Scientist: A helical tryptophan stands out at this site, beside a phenylalanine and among several acidic residues. The target is the head-to-tail adaptor from Asanoa, and the design is an 89-residue minibinder.

Target: MNDATGSTPMHPDQHVPPTAPADELAATAVEILAEWNAEGLRPAERRAVNAIRVRVVSATVVEASGEDDFWPSELLTTAAEQHDLPGAPWRVSKTPTVYRFDAWPVAL

Starting design: MSERREREEALRALERFGRALERRGDSAFYVQLMLRRGRRAIERGSLPPAERAFLEEILSDSEKRPLLEQFPELAAAFRRLEEREERRR

Colleague: Every structure and effect on binding here is computed, not measured. Substitutions are always in the binder, and each round is compared with the running best.

Scientist: What does Y to A at position 30 do?

Colleague: The ranking is about the same, so the start remains the running best. In the binder's second helix, Y30 touches target F70 and W71, while alanine reaches only W71. The ring appears dispensable.

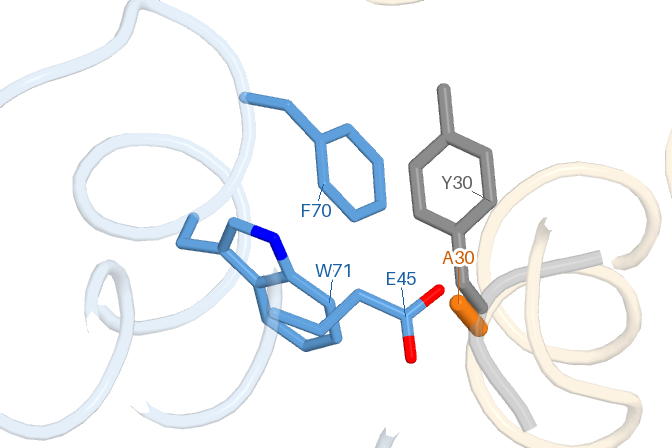
Y to A at position 30, with the old side chain gray, the new one orange, and target E45, F70 and W71 blue. Each close-up shows one of several predicted models, with close polar atoms joined by dashes; the text follows the consensus of the predictions, so the two can differ.

Scientist: And Q to R at position 32, L to Q at 33 and R to A at 37?

Colleague: The predicted effect is positive, and all three carry forward. Unlike Q32, R32 forms a salt bridge with target E39. Q33 keeps leucine's contacts with target F70 and W71. A37 gives up the bridge to target E74, but binder R40 takes it over. Added charge pairing may help, though no substitution is isolated.

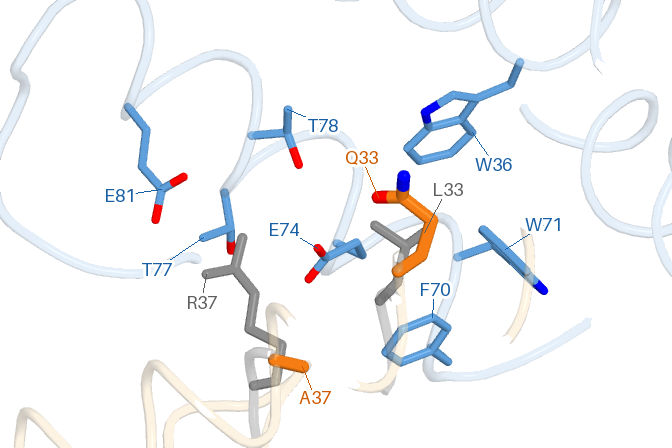
L to Q at position 33 and R to A at 37, with target W36, F70, W71 and E74.

Scientist: What about A to P at position 50?

Colleague: It ranks better and becomes the running best. In the third helix, alanine touches target S73 and E74. Proline loses a backbone hydrogen bond to S73 but also reaches target F70 and P89, so its compact ring probably fills this space better.

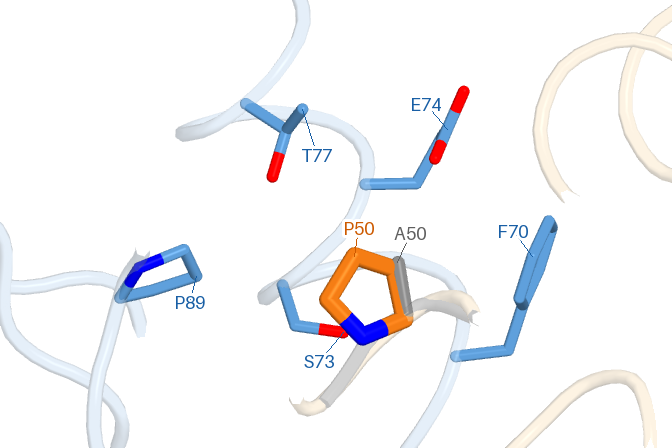
A to P at position 50, with target F70, S73, E74 and P89.

Scientist: Then F to Y at position 29 with Q to Y at 33?

Colleague: The pair is predicted to bind far worse. F29 lies against target W36, E39, L41 and W71, and Y29 loses W71. Y33 gains a hydrogen bond to target W36, while binder P50 leaves target P89. The hydroxyl at 29 or the bulk at 33 may disturb the fit.

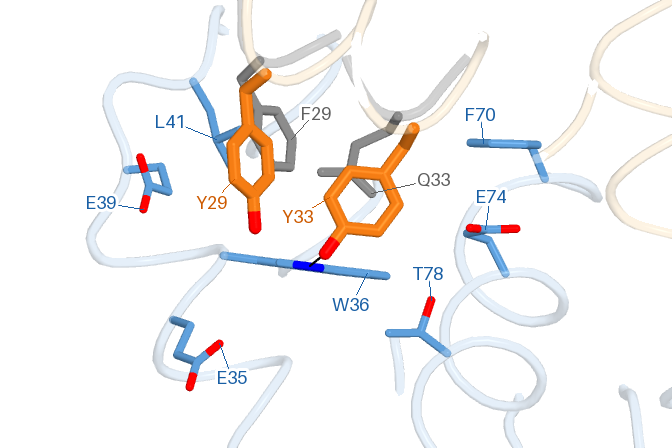
F to Y at position 29 and Q to Y at 33, with target W36, E39, L41 and F70.

Scientist: And F to Y at position 29 with R to K at 40?

Colleague: That ranks far worse, with no reliable placement of the binder. The changes affect both F29's largely nonpolar contacts and R40's salt bridges to target E74 and E81. Lysine keeps the charge but has less reach, so either substitution could be responsible.

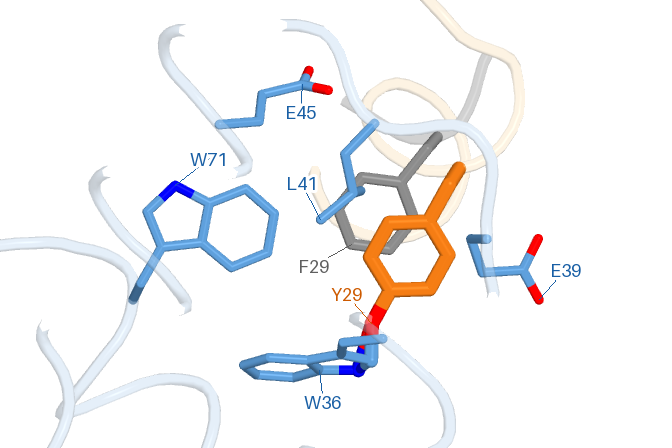
F to Y at position 29, with target W36, E39, L41 and W71.

Scientist: How about F to L at both positions 29 and 54?

Colleague: This design is predicted to bind more tightly, and both leucines are kept. L29 retains target W36, E39, L41 and W71, and L54 still meets target F70. Binder Q33 gains contact with target W36 and a hydrogen bond to target E74. Smaller side chains may let the helices settle closer, but the credit cannot be divided.

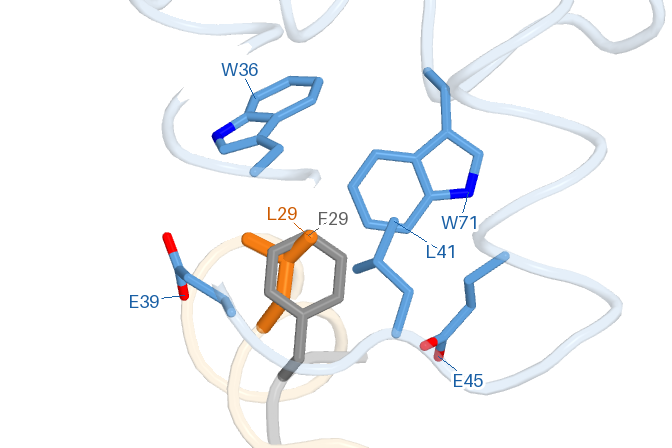
F to L at position 29, with target W36, E39, L41 and W71.

Scientist: What follows from L to Y at position 29 and L to I at 54?

Colleague: The predicted effect is strongly negative. The binding arrangement becomes uncertain, so new contacts cannot be read. Every variant with Y29 has fared badly, suggesting that a hydroxyl-bearing ring suits leucine's nonpolar patch poorly, though it never comes alone.

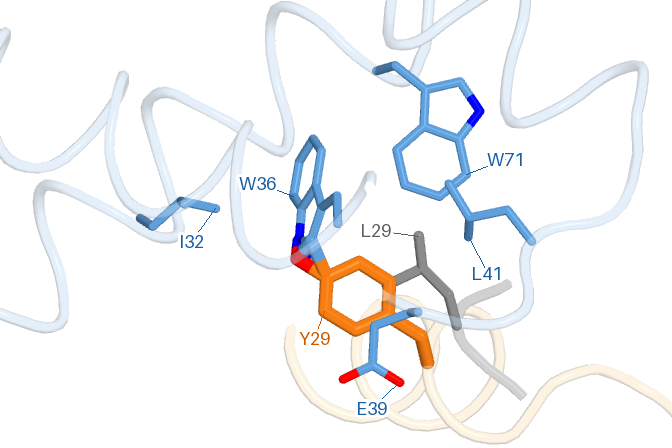
L to Y at position 29, with target W36, E39, L41 and W71.

Scientist: And P to T at position 50?

Colleague: It ranks worse. Threonine hydrogen bonds to target S73 but loses target P89, and binder P49 leaves target P89 and Y99. The new bond apparently cannot replace proline's fit.

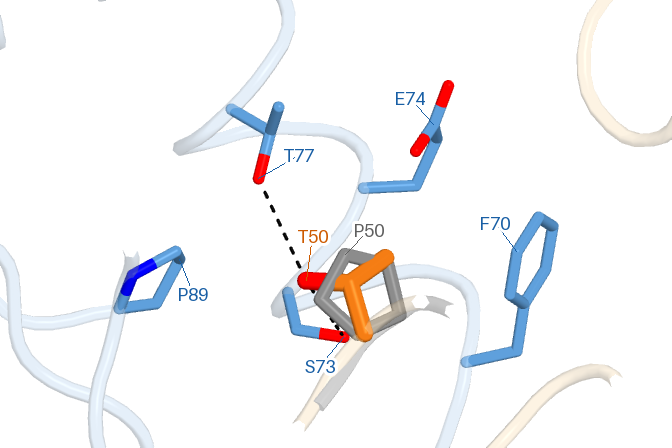
P to T at position 50, with target F70, S73, E74 and P89.

Scientist: What about P to I at position 49?

Colleague: That is computed to be unfavorable. Proline rests against target P89 and Y99, whereas isoleucine keeps Y99 and trades P89 for target S73. Proline may fit those rings better, and it generally suits the start of a helix.

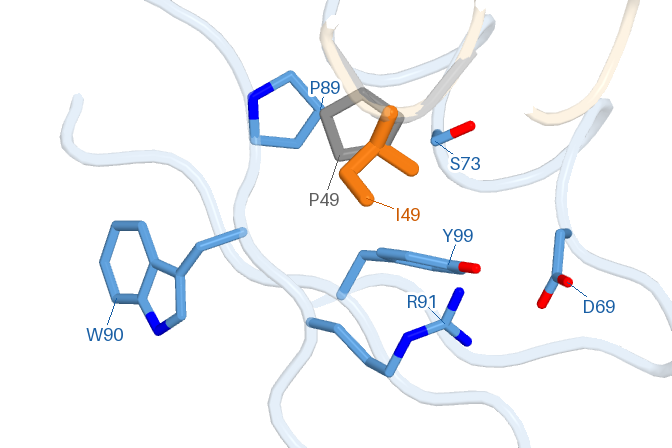
P to I at position 49, with target S73, P89 and Y99.

Scientist: Now R to E at position 32, Q to D at 33 and P to G at 49?

Colleague: Predicted binding is far weaker, without a dependable model of the complex. Acids replace the partners of target E39 and E74, probably causing repulsion, and glycine removes the ring that met target P89 and Y99.

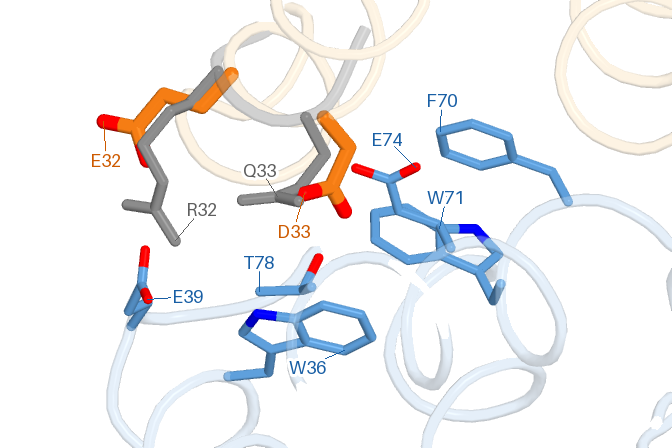
R to E at position 32 and Q to D at 33, laid onto the earlier design's pose, with target W36, E39, W71 and E74.

Scientist: How does P to D at position 50 fare?

Colleague: It ranks far worse. Aspartate keeps target P89 and hydrogen bonds to target T77, but loses proline's contacts with target F70 and S73. It also sits near target E74, where like charges probably repel.

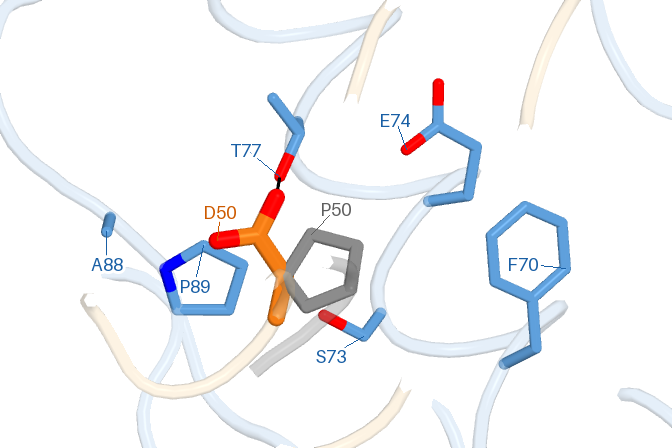
P to D at position 50, with target F70, E74, T77 and P89.

Scientist: And L to F at position 29 with R to D at 36?

Colleague: Together they are computed to be very unfavorable. F29 touches the same residues as leucine. D36 loses arginine's bridge to target E81 and lies near target E74, while binder Q33 loses its hydrogen bonds. Earlier running bests carry F29, so the charge reversal seems the larger problem.

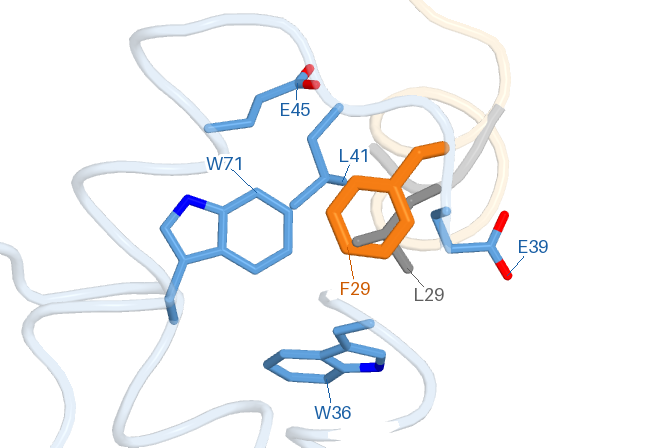
L to F at position 29, with target W36, E39, L41 and W71.

Scientist: What of G to T at position 25, R to E at 40 and A to S at 53?

Colleague: This round ranks far worse, and the binder's position is unresolved. Previously, G25's backbone bonds to target R42, R40 pairs with target E74 and E81, and A53 touches target D69 and F70. An acid facing those glutamates is a plausible cause, but the others may contribute.

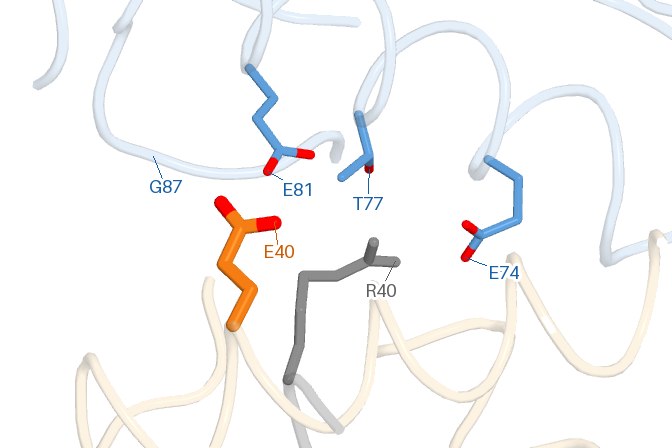
R to E at position 40, with target E74, T77 and E81.

Scientist: Then R to Q at position 32, P to A at 49 and P to T at 66?

Colleague: The predicted effect is negative. Q32 loses the bridge to target E39, A49 retains target P89 and Y99, and position 66 makes no lasting target contact either way. Binder Q33 also loses its bond to target T78. Those missing polar links may explain the decline.

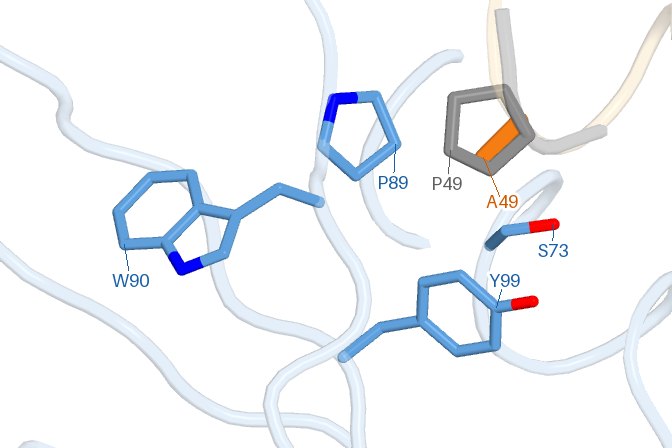
P to A at position 49, with target P89 and Y99.

Scientist: And D to V at position 26 with R to E at 32?

Colleague: That design is predicted to bind far more weakly. Position 26 only grazes the target before and after. E32 loses the pairing with target E39, and binder G25 loses its bond to target R42. Binder E63 gains a bridge to R42, apparently without compensating.

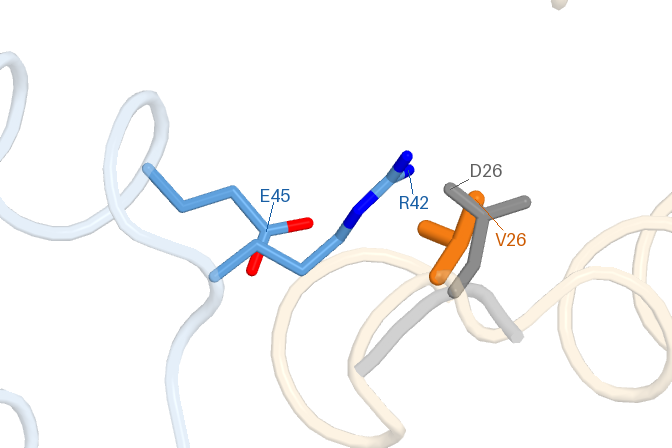
D to V at position 26, with target R42 and E45.

Scientist: What about L to K at position 29, Q to M at 33 and R to Y at 36?

Colleague: They rank far worse, leaving no trustworthy bound structure. Judging from the old contacts, lysine brings charge to a largely nonpolar patch, methionine cannot replace glutamine's hydrogen bonds, and tyrosine cannot form a salt bridge with target E81.

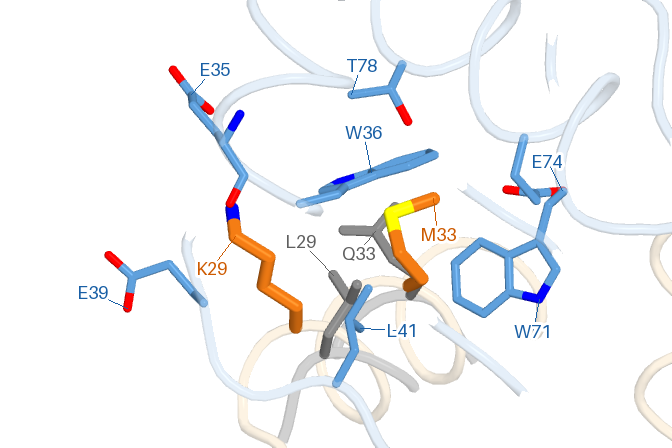
L to K at position 29 and Q to M at 33, with target W36, L41, W71 and E74.

Scientist: And P to L at position 50 with A to R at 53?

Colleague: The predicted effect is strongly negative, and the new contacts are uncertain. P50 and A53 both sit against target F70, so larger side chains may crowd it.

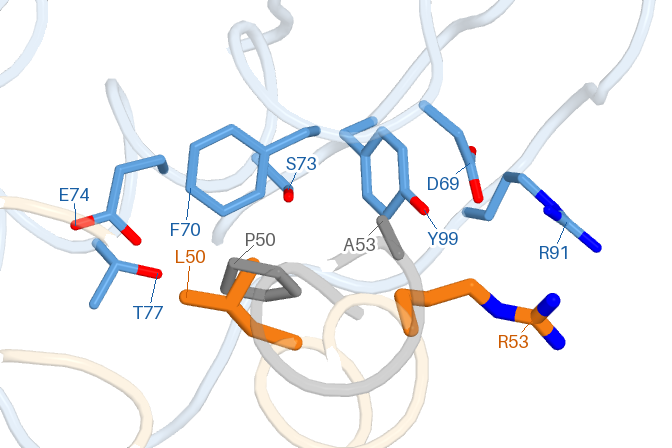
P to L at position 50 and A to R at 53, with target D69, F70 and S73.

Scientist: How about R to Y at position 32?

Colleague: It is predicted to bind far worse. Tyrosine loses the bridge to target E39 and finds no stable partner, while binder P49 and P50 lose contacts too. Losing the bridge probably matters, but does not explain why this fares worse than the round with Q32.

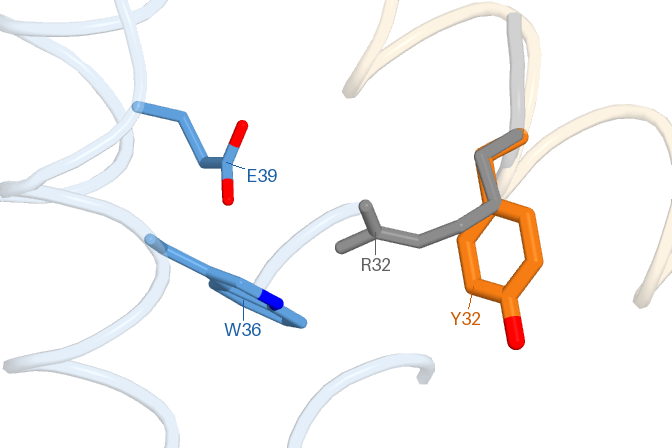
R to Y at position 32, with target W36 and E39.

Scientist: And R to N at position 32, Q to L at 33 and P to R at 50?

Colleague: The combination ranks worse. N32 loses target E39, and L33 keeps the aromatic contacts without the hydrogen bonds. R50 keeps target P89 but trades target F70, S73 and E74 for T77 and A88. Binder R40 also loses target E81, so the cost may be shared.

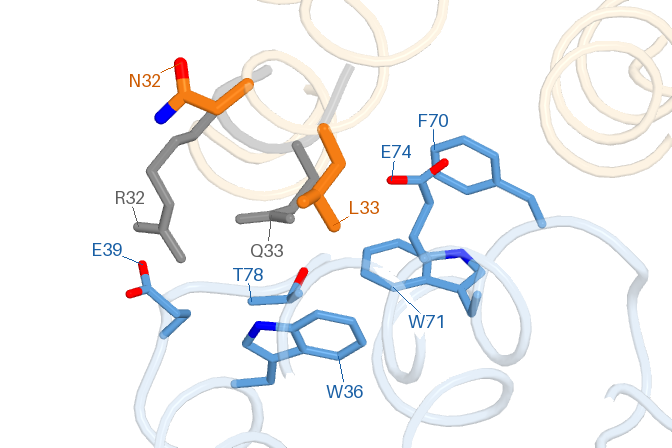
R to N at position 32 and Q to L at 33, with target W36, E39, F70 and W71.

Scientist: Which design is best overall?

Colleague: The one carrying L29, R32, Q33, A37, P50 and L54. It ranks far better than the start, and its interface is predicted with confidence.

Final design: MSERREREEALRALERFGRALERRGDSALYVRQMLRAGRRAIERGSLPPPERALLEEILSDSEKRPLLEQFPELAAAFRRLEEREERRR

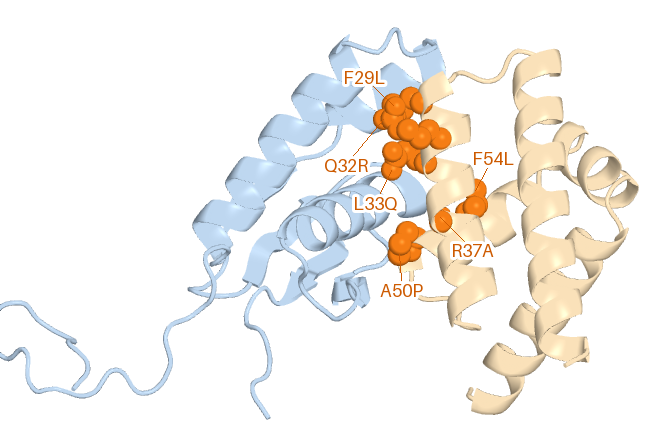
The final complex, with the target pale blue, the binder pale orange, and side chains that differ from the start as orange spheres.

Scientist: So what does this target want from a binder?

Colleague: The predictions favor compact nonpolar side chains against its rings and positive charges facing its glutamates. On the binder's second helix, that means leucine at 29 against target W36, L41 and W71, and glutamine at 33, which touches the aromatic residues while hydrogen bonding to target E74 and T78. Arginine at 32 pairs with target E39, at 36 with target E81, and at 40 with target E74 and E81. Position 30 seems not to need a ring.

On the third helix, they favor prolines at 49 and 50, together covering target F70, P89 and Y99, with binder A53 and L54 beside F70. In the loop, binder G25 and S27 hydrogen bond to target R42 and E45, respectively.

They disfavor acids at 32, 33, 36, 40 and 50, tyrosine at 29 or 32, and replacing the proline at 49 or 50. The preferences at 32, 49 and 50 have support from single substitutions, while the others are inferred from combined changes.